Biochemist: The target is a SHOCT domain-containing protein, with this sequence: MDWTDLIDTAFKVAGNSNQANRAEAVRTVEAAVADGEEPVASTAGRHPDHFRRGVLVLTTHRLLFLKDGKPPVPVPLTAVTDATVARTKFNGEVLTVVALTGSHRFEDVIKAEPFAERIRETAQAARTTPPPAPAPSGDRLVDQLERLAALRASGALTDEEFSRAKQRLIG

The starting minibinder is: SRLLAELLRRYYERFPPAEIEEGLEEIREDLREARAQGGGRALEELSPEFRRFLRRRDADPDEVIDEALEEVRAHARRNQ

Structural biologist: The structures and effects on binding here all come from a model's predictions, and none is measured.

Biochemist: The first step is Glu44→Gln in the binder. What happens?

Structural biologist: Glu44 sits in a loop, its backbone hydrogen-bonded to target Arg53. The mutant ranks lower and is dropped. It has no reliable placement on the target, so contacts cannot explain why.

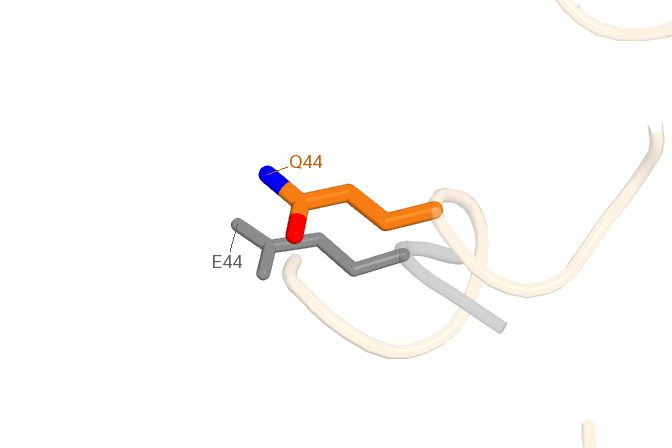
Glu44→Gln, old side chain gray and new orange; target residues, blue elsewhere, are out of range here. The close-ups each come from a single predicted structure, whose polar contacts are dashed; the text counts only contacts that most of the models share.

Biochemist: And next door, Glu45→Tyr?

Structural biologist: Glu45 forms a salt bridge with target Arg52 and rests against Arg53. Predicted binding is reduced, so glutamate stays. The binding mode becomes uncertain; perhaps the ring is too bulky here.

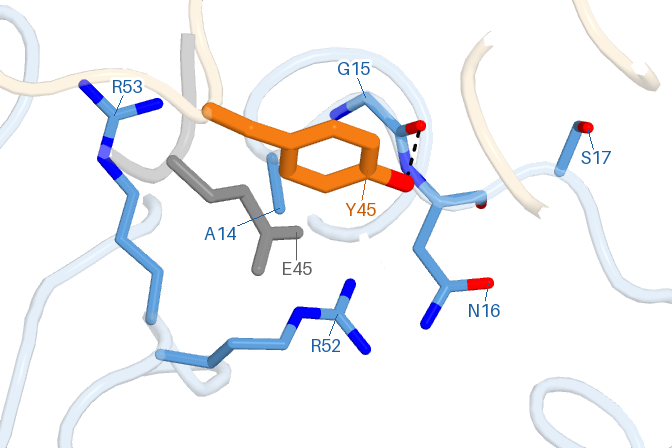
Glu45→Tyr beside target Gly15, Asn16, Arg52 and Arg53.

Biochemist: What about Gly23→Asp/Asp30→Glu/Gln37→Asn?

Structural biologist: In the binder's second helix, Gly23 grazes target Phe51 and Arg52, while Asp30 pairs with that arginine. Loop residue Gln37 has no lasting contact. The combination ranks higher and becomes the parent sequence.

The binder shifts. Asp23 lies against target Phe51 and Arg52, hydrogen-bonds to the latter's backbone and pairs with target Lys67. Glu30 keeps the arginine bridge and reaches target Asn16 and Asn18, while Asn37 remains unengaged. The helix mutations seem the likelier contributors, but this step cannot separate them.

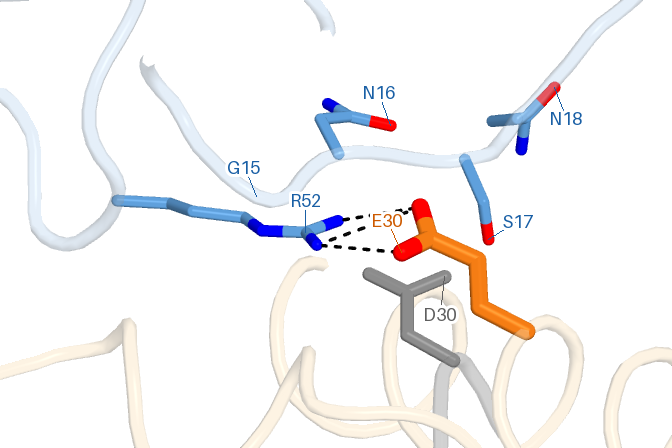
Asp30→Glu with target Asn16, Ser17, Asn18 and Arg52.

Biochemist: How does Ala42→Glu fare?

Structural biologist: This loop alanine only brushes target Gly15 and Arg52. Predicted affinity falls sharply, and alanine is retained. No dependable pose emerges, so I can only suggest that a long, charged side chain fits poorly there.

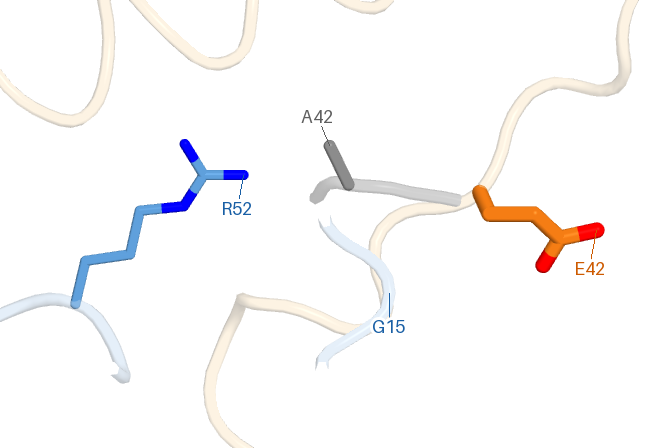
Ala42→Glu overlaid on the parent pose, near target Gly15 and Arg52.

Biochemist: What does Ile20→Leu do?

Structural biologist: Ile20, in the second helix, presses against target Phe51. Leucine ranks far lower and is discarded. It still meets the ring, but binder Glu45 loses its hydrogen bond and salt bridge to target Arg53 as other contacts form. The different branching may alter how the binder sits.

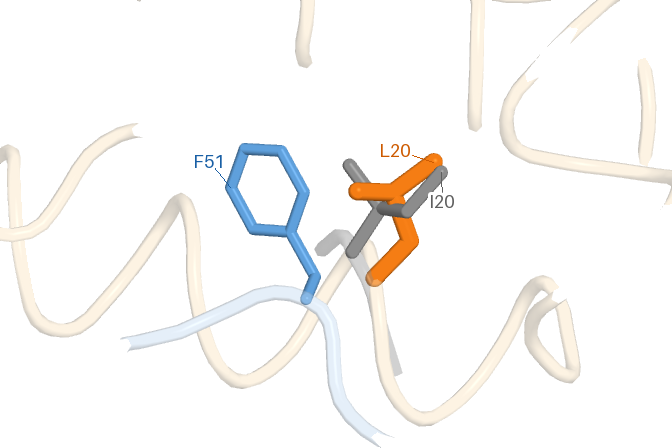
Ile20→Leu next to target Phe51.

Biochemist: And Arg14→Asn/Glu19→Arg/Leu46→Ala?

Structural biologist: First-helix Arg14 bonds to the backbone of target Pro48 and pairs with Glu107, though near the target's like-charged Arg46. Second-helix Glu19 hydrogen-bonds to target His50 and the Phe51 backbone. Loop residue Leu46 touches target Phe51 and Arg52.

Together the mutations are predicted to be very harmful, and none is kept. The complex cannot be modelled with confidence. Charge reversal and lost packing are plausible causes, but no single mutation can be blamed.

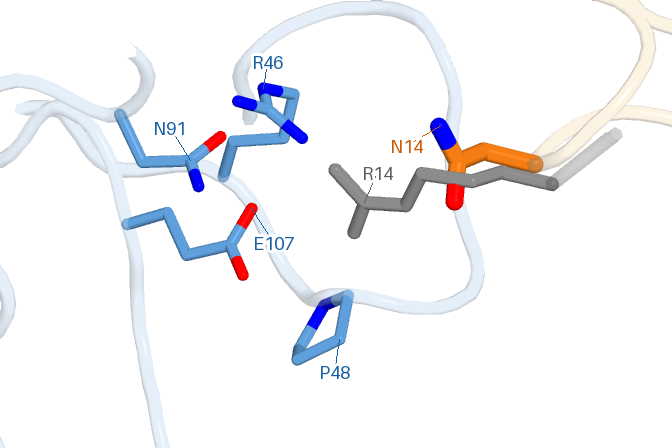
Arg14→Asn overlaid on the parent pose, with target Arg46, Pro48, Asn91 and Glu107.

Biochemist: What comes of Glu45→Gln?

Structural biologist: Glu45 now touches target Gly15 and holds Arg53 through a salt bridge and a backbone hydrogen bond. Predicted affinity rises greatly, making this the parent sequence.

Gln45 nestles against target Gly15, Asn16 and Arg52, hydrogen-bonding to Arg52 and the Gly15 backbone, and pairs backbone to backbone with Arg53. Binder Asp23 also gains a bridge to target Arg52. An amide can donate hydrogen bonds where a carboxylate cannot, which probably suits this exposed target backbone.

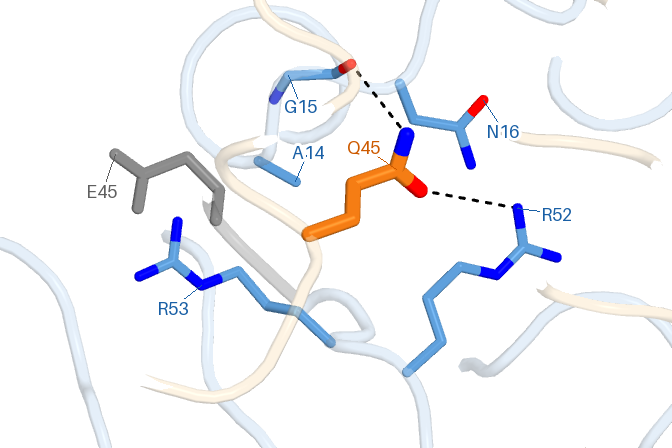
Glu45→Gln, the earlier binder overlaid on the new pose, with target Gly15, Asn16, Arg52 and Arg53.

Biochemist: How about Asp23→Gly?

Structural biologist: Asp23 bridges target Arg52 and Lys67, bonds to the Arg52 backbone and touches Phe51. The reversion ranks much lower, so aspartate remains. Glycine hardly reaches the target, and both bridges vanish. This isolates Asp23 as important in the current parent sequence, probably because it engages two positive charges.

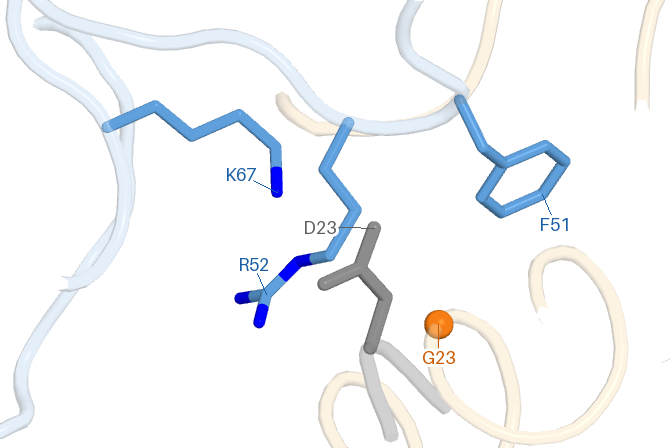
Asp23→Gly with target Phe51, Arg52 and Lys67.

Biochemist: And Gln45→Asp?

Structural biologist: Gln45 links target Gly15 and Asn16 with Arg52 and Arg53. Predicted binding is greatly reduced, and glutamine stays. Aspartate keeps only a backbone hydrogen bond to target Arg53, presumably lacking both the reach and the side-chain donor.

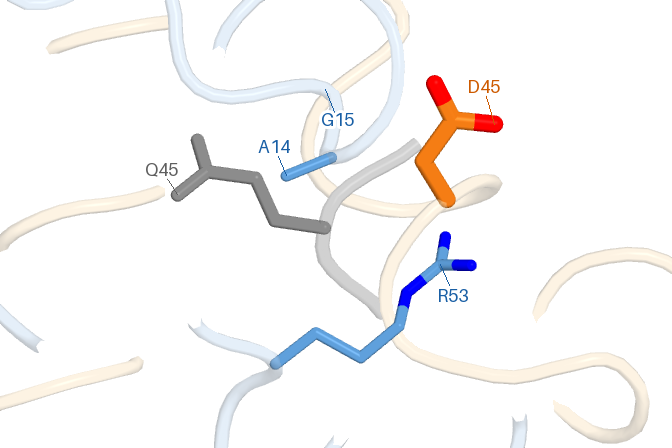
Gln45→Asp, the earlier binder overlaid on the new pose, with target Ala14, Gly15 and Arg53.

Biochemist: What happens with Ser47→Pro?

Structural biologist: Ser47, in the loop before the third helix, has no consistent target contact. The mutation is predicted to be helpful and joins the parent sequence. Pro47 leans on target Phe51, likely adding nonpolar cover and perhaps stiffening the loop.

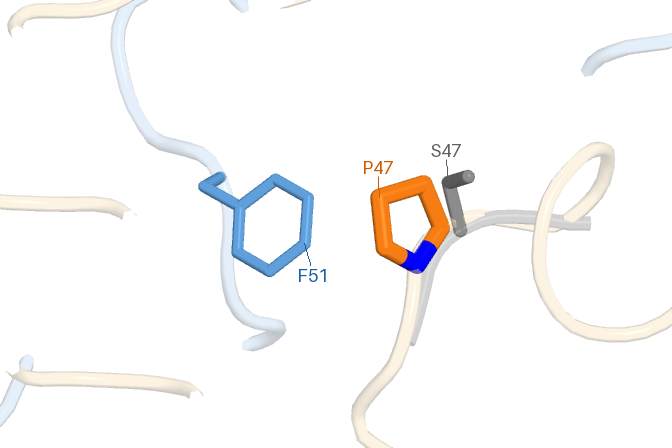
Ser47→Pro beside target Phe51.

Biochemist: What about Gln45→Asn?

Structural biologist: Here Gln45 hydrogen-bonds to target Asn16 and the Gly15 and Arg53 backbones, and touches Arg52. Asparagine ranks far lower and is not adopted. It keeps the bond to target Arg53 and finds the Ala14 backbone, but loses Gly15, Asn16 and Arg52. The amide apparently needs glutamine's extra methylene to reach its partners.

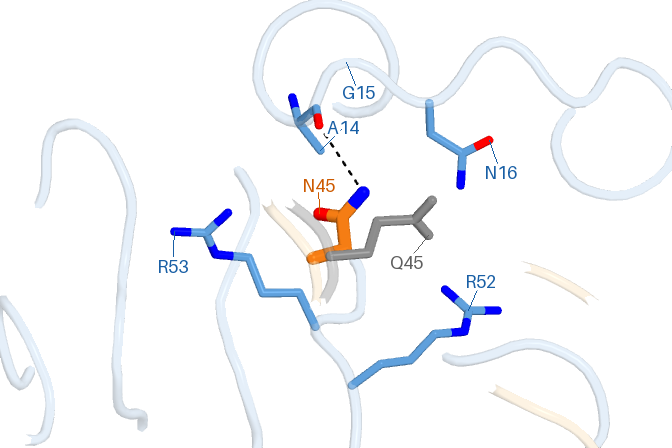
Gln45→Asn among target Ala14, Gly15, Asn16, Arg52 and Arg53.

Biochemist: And the binder's Pro48→Ala?

Structural biologist: That proline starts the third helix, against target Asp108. Predicted binding is essentially unchanged, and the parent sequence stands. Alanine just skims target Phe90 and Asp108, suggesting the proline's contact contributes little.

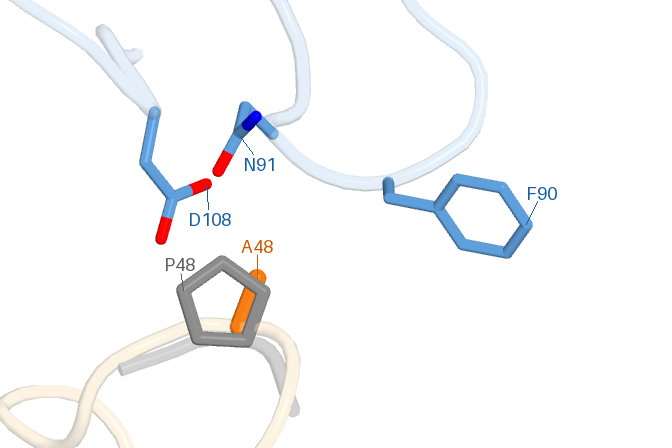
Pro48→Ala near target Phe90, Asn91 and Asp108.

Biochemist: How does Tyr11→His turn out?

Structural biologist: Tyr11 reaches from the first helix to target Phe51. Predicted affinity falls steeply, so tyrosine is kept. Histidine still touches the ring, so the direct contact offers little explanation. A smaller, more polar ring may cover it less well, and elsewhere binder Glu19 loses its bridge to target Lys70.

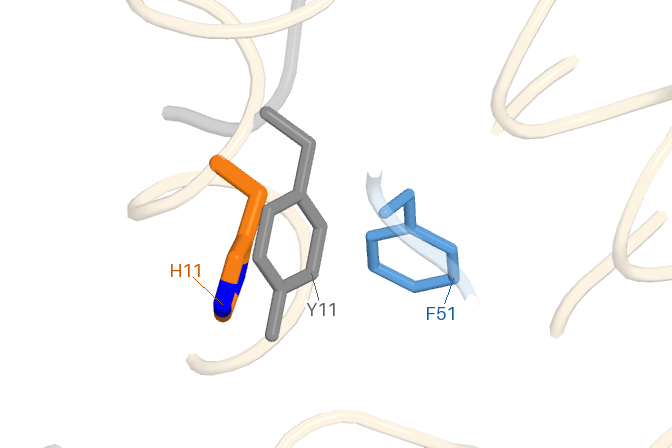
Tyr11→His next to target Phe51.

Biochemist: What does Glu26→Lys do?

Structural biologist: Second-helix Glu26 hydrogen-bonds to target Asn21 and pairs with Arg52, but lies near the target's negative Asp68. The swap is predicted to be harmless, with no clear gain, so glutamate stays. Lysine pairs with target Asp68 and sits near Arg52, seemingly trading one attraction and one repulsion for another of each.

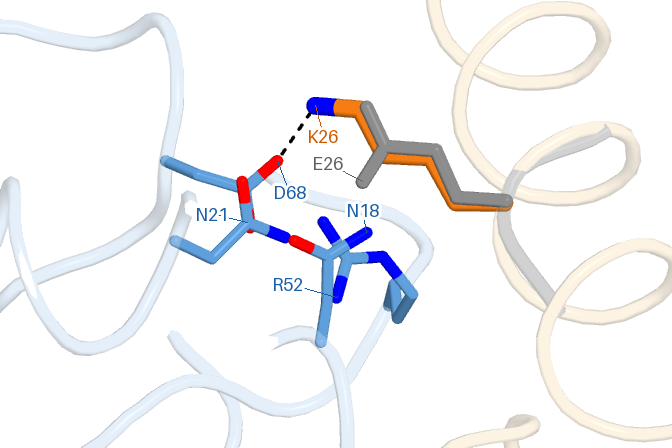
Glu26→Lys with target Asn18, Asn21, Arg52 and Asp68.

Biochemist: And Glu19→Val?

Structural biologist: Glu19 bridges target Lys67 and Lys70 and hydrogen-bonds to His50 and the Phe51 backbone. Valine ranks much lower and is set aside. It makes only glancing contact with target Asp49 and Phe51, and losing that polar network is the likely cost.

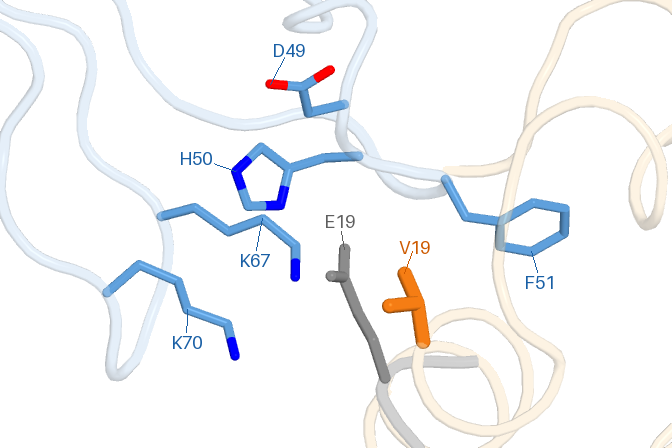
Glu19→Val with target Asp49, His50, Phe51, Lys67 and Lys70.

Biochemist: Which design comes out best overall?

Structural biologist: The one carrying Gly23→Asp/Asp30→Glu/Gln37→Asn/Glu45→Gln/Ser47→Pro, which ranks far above the start and has a confidently predicted interface. Its sequence is: SRLLAELLRRYYERFPPAEIEEDLEEIREELREARANGGGRALEQLPPEFRRFLRRRDADPDEVIDEALEEVRAHARRNQ

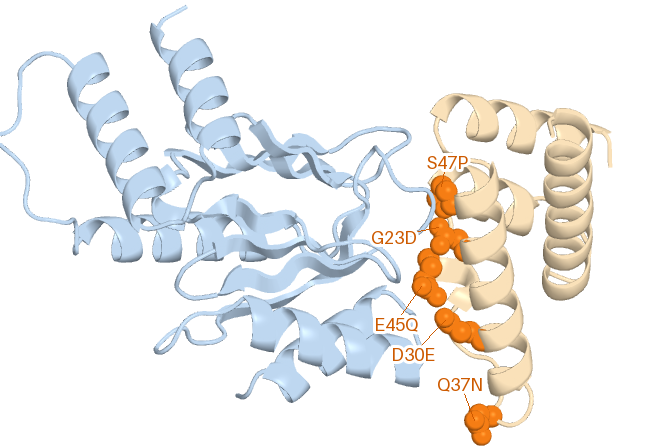
The final complex, target pale blue and binder pale orange, with side chains that differ from the start as orange spheres.

Biochemist: So what does this target want from a binder?

Structural biologist: The predictions favor a nonpolar cradle for target Phe51, built from binder Tyr11, Phe15, Ile20, Leu24, Leu46, Pro47 and Phe50. Shape seems to matter, since histidine at 11 and even leucine at 20 rank far lower.

They also favor acidic binder residues, Glu19 and Asp23, facing target Arg52, Lys67 and Lys70. At binder position 45 they prefer glutamine, a neutral donor long enough to reach target Gly15 and Asn16 while its backbone pairs with Arg53.

In the binder, they argue against shorter, acidic or aromatic replacements at 45, removing the acid at 19 or 23, glutamate at 42 and glutamine at 44. Positions 26 and 48 look more forgiving, accepting lysine and alanine respectively with little predicted effect.